# Reading a Binder Interface, Mutation by Mutation

The target is a hemolysin-type calcium-binding repeat-containing protein from *Streptomyces*, possibly a single domain of it. The binder is a 65-residue minibinder. All structures and outcomes here were computed by a structure prediction model; nothing was measured in the lab.

Target sequence: MKIVSTLLKRAAGPVLVAGLVVTSSATPAAAAQPPGSTAFRIFGGLVGLQARTGVNNVVTASTSTGRLILTDTTGIAIGPGCTRVDANTADCGSAATVTRLAVQLGDGNDSFDGSTANVSTTADAGTGTDSVKTNGRSDTVGVEDNTGGDTVDCGGGTDTVFADSGDTITNCERRF

Starting binder sequence: DPEAARRRWRAMRARTERLRAITDARGGMTREEAELFYILMEMAVYPEIFDENSEEIDRALEELQ

Predicted starting complex, target first:
Amino acid sequence: MKIVSTLLKRAAGPVLVAGLVVTSSATPAAAAQPPGSTAFRIFGGLVGLQARTGVNNVVTASTSTGRLILTDTTGIAIGPGCTRVDANTADCGSAATVTRLAVQLGDGNDSFDGSTANVSTTADAGTGTDSVKTNGRSDTVGVEDNTGGDTVDCGGGTDTVFADSGDTITNCERRF
Amino acid sequence: DPEAARRRWRAMRARTERLRAITDARGGMTREEAELFYILMEMAVYPEIFDENSEEIDRALEELQ
Repeated sequence: MKIVSTLLKRAAGPVLVAGLVVTSSATPAAAAQPPGSTAFRIFGGLVGLQARTGVNNVVTASTSTGRLILTDTTGIAIGPGCTRVDANTADCGSAATVTRLAVQLGDGNDSFDGSTANVSTTADAGTGTDSVKTNGRSDTVGVEDNTGGDTVDCGGGTDTVFADSGDTITNCERRF
Repeated sequence: DPEAARRRWRAMRARTERLRAITDARGGMTREEAELFYILMEMAVYPEIFDENSEEIDRALEELQ
């Protein structure tokens, strides 16, 4: 029994009708790049961001008017649990109930600034030349790759970093 | 054990990169993929959870492909 194929058949029906209307009015600005990352919130309090391959992401995480806000200047897709504010901004719900933030930046030369998010963060900057700033909670950051040149500021709290010898690491208490 | 910590981080990255390849091809994330992504990232921080669940995680990645 294939529950997935049944769901796809249901989605295709309504989407096909909407697609006929949309394609005739929205001849695509197909030159638009896919969003550079996807934001989501699962299990009630767990917020994440996953970068797309081949993108130099510029990501911030912050609290604004009691909401956890994720931005990416390369564009942000809306996954489960978050809602769209604009092409570069996701509202990931009440900041008071967020318990952890998990960020994967992948390849590319990325930056992440989570210094104002006030949530314990795990950030994997991946490969490339990256810049990561976390907050006053207990955070874990990885910038280990085959090249140095990464910069990490773990901020306050008790933080762990995985890094190469050529990386610049500040305010991180445990270095691997 | 610093070497064990590095091994767990690298193993987590290999798995999250496999997941990213799947989500790149789709151009988005399902709820199941978002849940797996978080489990992968969290297990790098909590080694006991990582050690106890690696086979189940690898099975989940296989099933997504």

## The site

The target offered a mostly strand-built face. Phe40, Ile42, Leu46, Ala102, Phe162 and Phe176 gave it greasy patches, Gln50 and Gln104 gave it polar ones, and Asp107, Asp124 and Glu144 gave it negative charge. A short target helix with Val4, Leu7 and Leu8 lay at one edge.

In the starting model, binder helix 1 ran along the acidic side. Its Trp9 lay across target Thr122, Asp124, Thr140, Val141, Gly142 and Phe162, while its Arg10, Arg13 and Arg20 paired with target Glu144, Asp124 and Asp107. Binder helix 2 covered the greasy strands with Phe37, Tyr38, Met41 and Val45. In each round, mutations were made to the incumbent, the best design so far.

## Round 1: R10F, R20K, R31H

Logged R10F, R20K and R31H together. Predicted affinity for the target: maintained, so the starting design stayed the incumbent. On helix 1, Arg10 had formed a salt bridge with target Glu144; Phe10 only lay against it. Lys20 kept its contact with target Gln50 and Gln104 but lost Thr53 and the salt bridge to Asp107. On helix 2, His31 still touched target Pro80, as Arg31 had. The lost charge pairs were apparently affordable, perhaps because neighboring contacts held.

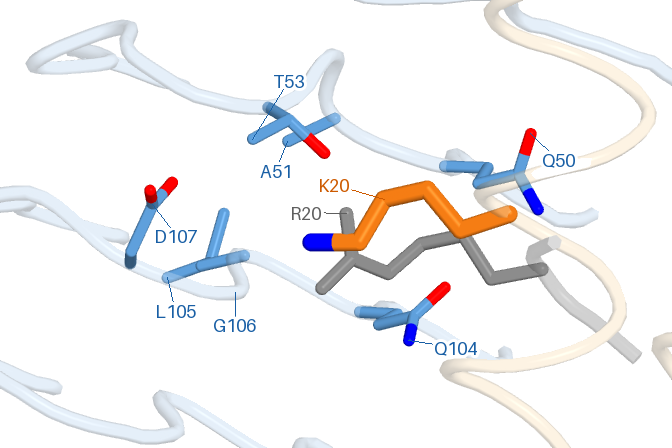
R20K on binder helix 1, old side chain gray and new one orange, with target residues including Gln50, Thr53, Gln104 and Asp107 in blue. Each close-up shows one of several predicted models, with close polar atoms joined by dashes; the text goes by what most predictions agree on, which may be fewer bonds.

## Round 2: R20I, G27L

In the R20I, G27L variant, recognition of the target was predicted to be intact, and the incumbent did not change. Ile20 kept only target Gln50 from the broad set Arg20 had reached, giving up the hydrogen bond to Thr53 and the salt bridge to Asp107. In the loop after helix 1, Leu27 made only marginal contact with the target, much like Gly27. Binder Thr16 and Glu17 also lost hydrogen bonds to target Gln104. The contacts alone would suggest a loss, and they do not explain why none was predicted.

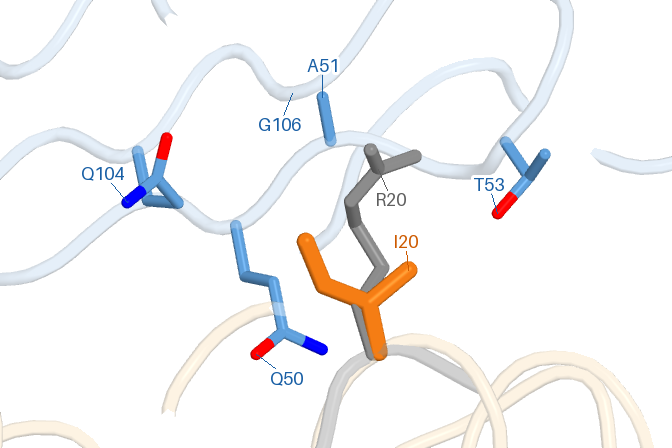
R20I, with the old binder laid onto the new pose, near target Gln50, Ala51, Thr53, Gln104 and Gly106.

## Round 3: D24E, M41F, A60I

D24E, M41F and A60I left the predicted hold of the binder on the target, versus the incumbent, tighter. This triple mutant became the new incumbent. In the middle of helix 2, Met41 had touched target Ala102 and Thr122; Phe41 spread over Val103, Gln104 and Asp124 as well. Glu24, near the end of helix 1, kept all of Asp24's contacts with target Arg52 and Thr53. Residue 60, on helix 3, had no lasting contact in either version. The larger aromatic ring at 41 is the likeliest source of the gain, though the three mutations were never separated.

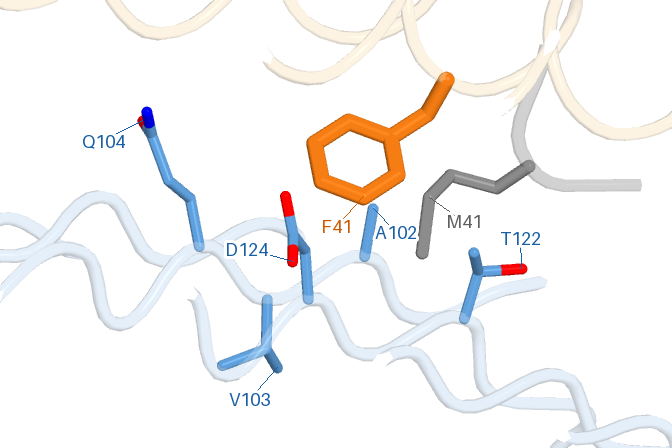
M41F on binder helix 2, with target Ala102, Val103, Gln104, Thr122 and Asp124.

## Round 4: E32A, I39A, E52R

The variant E32A, I39A, E52R behaved, by prediction, as a binder equivalent to the incumbent, which stayed in place. On helix 2, Glu32 had made no steady contact, and Ala32 came to rest against target Arg10. Ile39 had only grazed target Ile3 and Val4, and Ala39 let go of them. Residue 52, at the start of helix 3, touched nothing lasting before or after. Mutations where there is little contact to lose would be expected to change little.

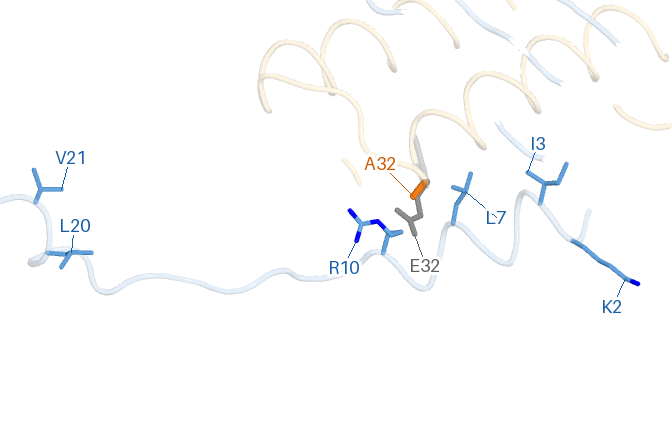
E32A on binder helix 2, with target residues including Ile3, Leu7, Arg10 and Leu20.

## Round 5: F37W, Y38V

Logged F37W and Y38V. Predicted affinity for the target: maintained, with no change of incumbent. Trp37 held everything Phe37 had touched (target Phe40, Gln50, Ala102 and Gln104), added Gly48 and Leu49, and gained a hydrogen bond to Gln104. Next to it, Tyr38's side chain had hydrogen-bonded to the backbone of target Val47, Arg100 and Ala102; Val38 could not, and settled among Phe40, Ile42, Phe43 and Leu46. The gain at 37 and the loss of polar contact at 38 may have offset each other.

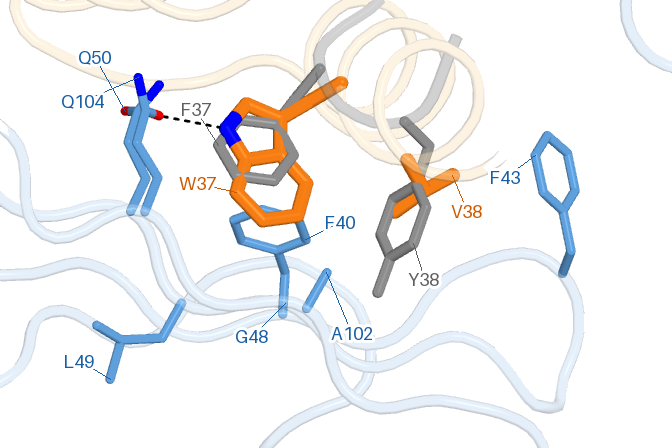
F37W and Y38V on binder helix 2, with target residues including Phe40, Phe43, Leu49, Gln50 and Gln104.

## Round 6: Y38Q, V45L

In the Y38Q, V45L variant, recognition of the target was predicted to be better, and this double mutant replaced the incumbent. Gln38 gave up Tyr38's reach to target Ala102 and Arg100, but touched Phe40, Ile42, Phe43 and Leu46, and its side chain hydrogen-bonded to the backbone of Leu46 and Val47. At the far end of helix 2, Val45 had made only slight contact with target Arg100 and Thr122, whereas Leu45 sat firmly against Arg100 and Thr140. Leucine's extra length plausibly helped, but the pair was tested only together.

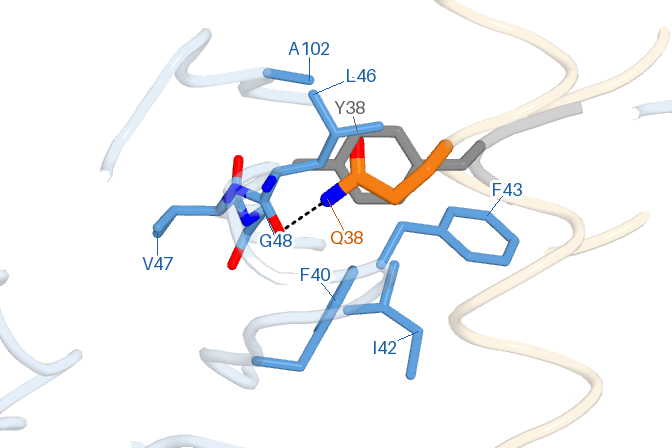
Y38Q on binder helix 2, with target residues including Phe40, Ile42, Phe43, Leu46 and Val47.

## Round 7: E35I, Q38A, N53Y

E35I, Q38A and N53Y left the predicted hold of the binder on the target, versus the incumbent, as it was, and the incumbent was kept. Ile35 still covered target Ile42 and Phe43 but lost Glu35's salt bridge with target Arg10. Ala38 kept only Leu46 and lost Gln38's hydrogen bonds. On helix 3, Asn53 had rested on target Val4; Tyr53 just brushed Ile3 and Thr6. The binder also shifted on the target, so the contacts do not account cleanly for the result.

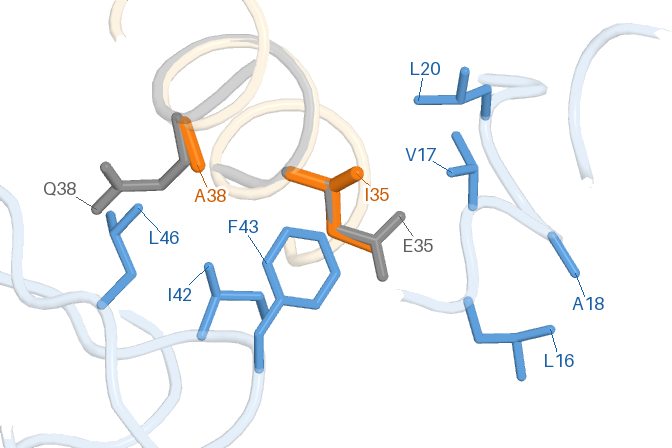
Q38A and E35I, with the old binder laid onto the new pose, near target residues including Leu20, Ile42, Phe43 and Leu46.

## Round 8: E35A, F41P

The variant E35A, F41P behaved, by prediction, as a compromised binder, and the incumbent stood. Pro41 kept target Ala102 but lost Val103, Gln104, Thr122 and Asp124, all of which Phe41 had covered. Ala35 retained Phe43 alone, without the contact to Ile42 or the salt bridge to target Arg10. Proline also fits poorly in the middle of a helix, which makes F41P the stronger suspect, since Round 7 lost the same salt bridge without a predicted penalty.

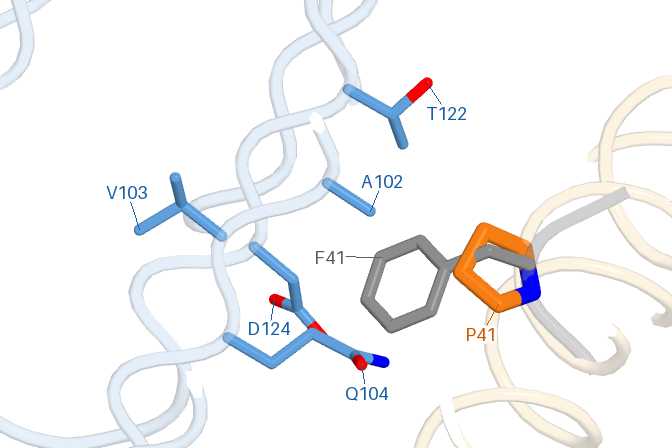
F41P on binder helix 2, with target Ala102, Val103, Gln104, Thr122 and Asp124.

## Round 9: P2A, E62D

Logged P2A and E62D. Predicted affinity for the target: maintained; the incumbent carried on. At the start of helix 1, Ala2 still lay against target Phe176, as Pro2 had. On helix 3, Asp62 kept the negative charge of Glu62, and neither had a lasting target contact. With so little altered at the interface, a flat result is unsurprising.

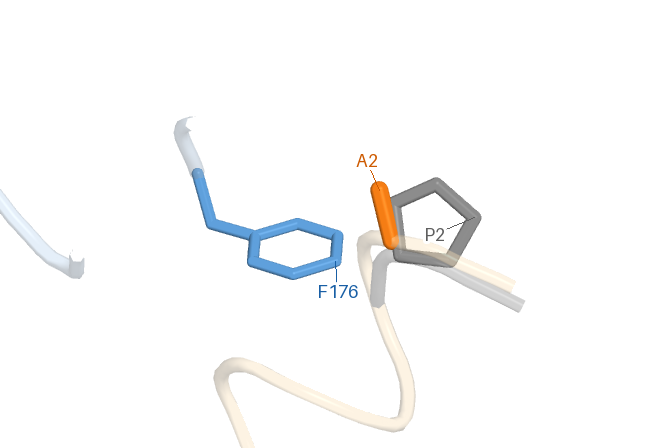
P2A at the start of binder helix 1, with target Phe176.

## Round 10: W9N, R13F, I57L

In the W9N, R13F, I57L variant, recognition of the target was predicted to be far poorer, and the incumbent was retained. Trp9 had spanned target Thr122 through Asp124, Thr140 through Gly142, and Phe162; Asn9 kept only Phe162. Phe13 stayed near target Asp124 and Gly126 but lost Arg13's salt bridge to Asp124 and its hydrogen bond to the backbone of Glu144. On helix 3, Leu57 lost Ile57's contact with target Leu8. A small polar side chain could not replace the broad indole, a probable major cause, though three mutations share the result.

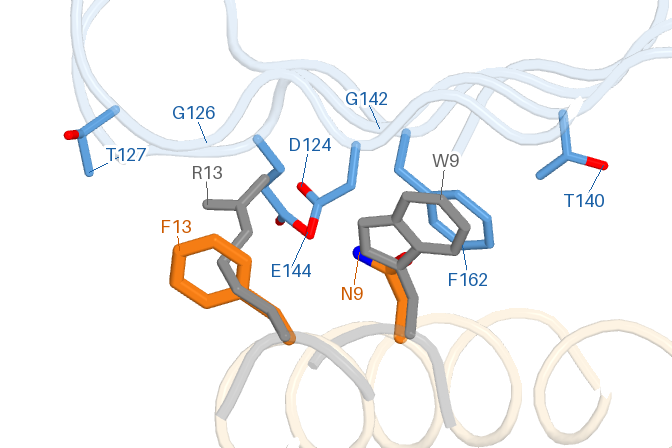
W9N and R13F on binder helix 1, with target residues including Asp124, Gly126, Thr140, Glu144 and Phe162.

## Round 11: R13N, A25K

R13N and A25K left the predicted hold of the binder on the target, versus the incumbent, as it was, so the incumbent remained. Asn13 exchanged Arg13's salt bridge with target Asp124 for a hydrogen bond to the same residue, and lost Gly126 and the backbone of Glu144. Residue 25, late in helix 1, had no steady contact as alanine or as lysine. A neutral polar group that still bonds to Asp124 may be enough here.

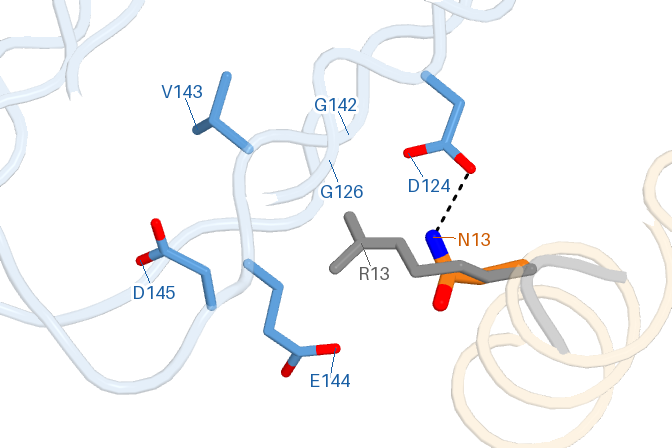
R13N on binder helix 1, with target residues including Asp124, Gly126, Val143 and Glu144.

## Round 12: W9Q, R20Y

The variant W9Q, R20Y behaved, by prediction, as a severely compromised binder, and the incumbent was unchanged. Gln9 lost every contact Trp9 had made and only skimmed target Thr127, Glu144, Asp145 and Asn146. Tyr20 kept Gln50, picked up Ala51, Arg52 and a hydrogen bond to Thr38, and lost the salt bridge to Asp107. The binder shifted, and binder Pro2 and Ala5 came away from target Phe176. Losing the large aromatic surface at 9 is again a plausible cause, but R20Y was present too.

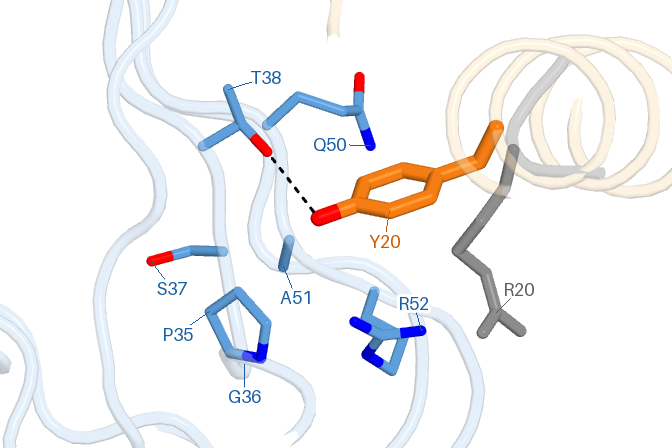
R20Y, with the old binder laid onto the new pose, near target residues including Thr38, Gln50, Ala51 and Arg52.

## Round 13: E17T, I60L

Logged E17T and I60L. Predicted affinity for the target: maintained, and the incumbent held its place. Midway along helix 1, Glu17 had hydrogen-bonded to target Gln104; the shorter Thr17 made only faint contact with it. On helix 3, Ile60 had lightly touched target Leu8, and Leu60 did not keep even that. The bond from Glu17 was seemingly dispensable.

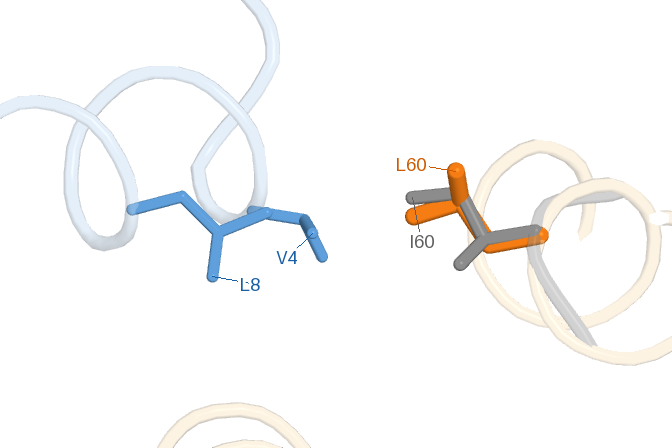
I60L on binder helix 3, with target Val4 and Leu8.

## Round 14: T16E, F37M, I57D

In the T16E, F37M, I57D variant, recognition of the target was predicted to be far poorer, leaving the incumbent in place. Thr16's backbone had hydrogen-bonded to target Gln104; Glu16 lay against Gln104 and bonded to Gln50 instead. Met37 kept target Phe40, Gln50 and Gln104 but lost Ala102. Asp57 lost Ile57's contact with target Leu8, where a charge suits a greasy neighbor badly. The binder shifted as well, and the blame cannot be divided among the three.

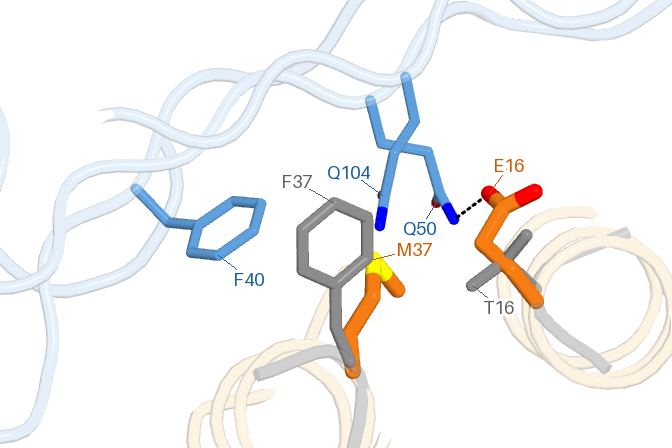
F37M and T16E, with the old binder laid onto the new pose, near target Phe40, Gln50 and Gln104.

## Round 15: R13E, A34S, F37M

R13E, A34S and F37M left the predicted hold of the binder on the target, versus the incumbent, looser, and the incumbent was kept. Glu13 set a negative charge beside target Asp124, where Arg13 had formed a salt bridge. Met37 kept Phe40 and Gln50 but lost Ala102 and Gln104. Ser34, on helix 2, held target Phe40 and added Ile42. Repulsion at 13 is a likely contributor, with the loss of the ring at 37 a possible second.

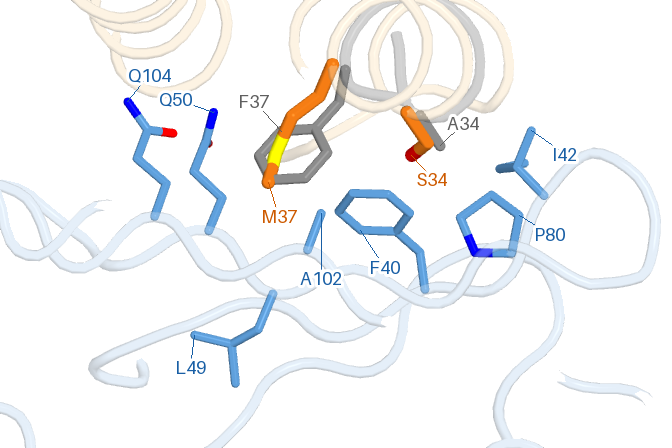
F37M and A34S on binder helix 2, with target residues including Phe40, Ile42, Gln50, Ala102 and Gln104.

## Round 16: E33Q, F37Y

The variant E33Q, F37Y behaved, by prediction, as a binder equivalent to the incumbent, which was not replaced. Tyr37 kept all of Phe37's contacts, and its side chain added hydrogen bonds to the backbone of target Leu49, Ala102 and Gln104. Residue 33 had no lasting contact in either form. Elsewhere, binder Arg20 lost its salt bridge to target Asp107 and Thr23 its hydrogen bond to Gln50, which may have cancelled the gain.

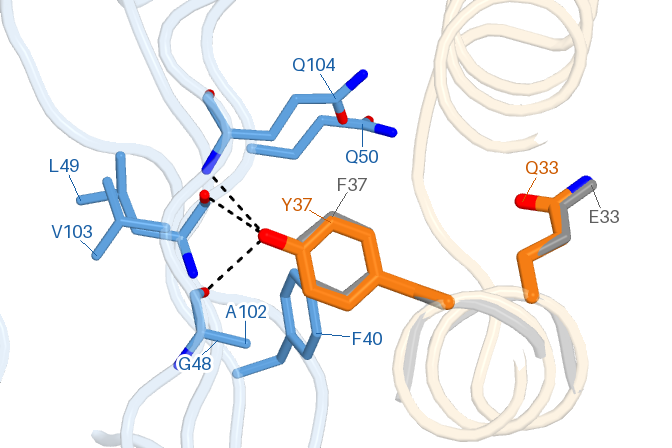
F37Y and E33Q on binder helix 2, with target residues including Phe40, Leu49, Gln50, Ala102 and Gln104.

## The best design

The overall best was the Round 6 design, which carried D24E, M41F, A60I, Y38Q and V45L and was predicted to bind better than the start.

Final binder sequence: DPEAARRRWRAMRARTERLRAITEARGGMTREEAELFQILFEMALYPEIFDENSEEIDRILEELQ

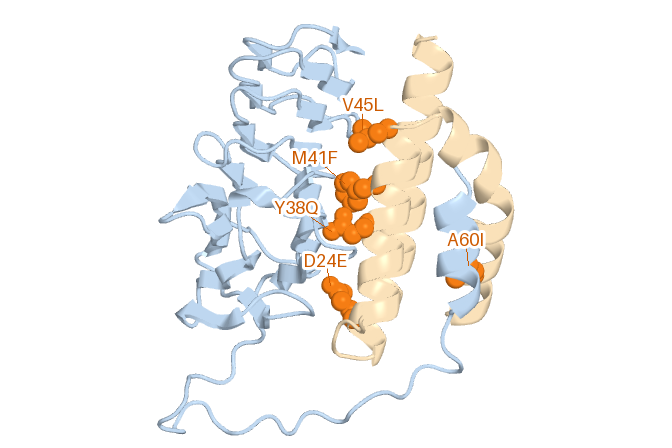
The whole final complex, target pale blue and binder pale orange, with the side chains that differ from the start as orange spheres.

## What this target wants from a binder

The predictions favor a broad aromatic side chain at binder position 9, lying across target Thr122 to Asp124, Thr140 to Gly142, and Phe162. Both polar replacements came with severe predicted losses, though never alone. Position 37 also favors an aromatic: Trp and Tyr were tolerated in place of Phe, while Met appeared only in weakened combinations. At 41, Phe arrived with a gain and Pro with a loss, which argues for a large ring and against a helix breaker.

Position 45 probably suits a leucine against target Arg100 and Thr140. Position 38 was forgiving: Gln came with a gain, yet Val and Ala were tolerated in their own combinations.

Beside target Asp124, position 13 favors a positive or neutral polar group, and a negative one is best avoided. Arginines at 10 and 20 make sensible charge pairs with target Glu144 and Asp107, but the predictions did not depend on them. At 57, a greasy residue against target Leu8 looks prudent, although its replacements were tested only alongside other disruptive mutations.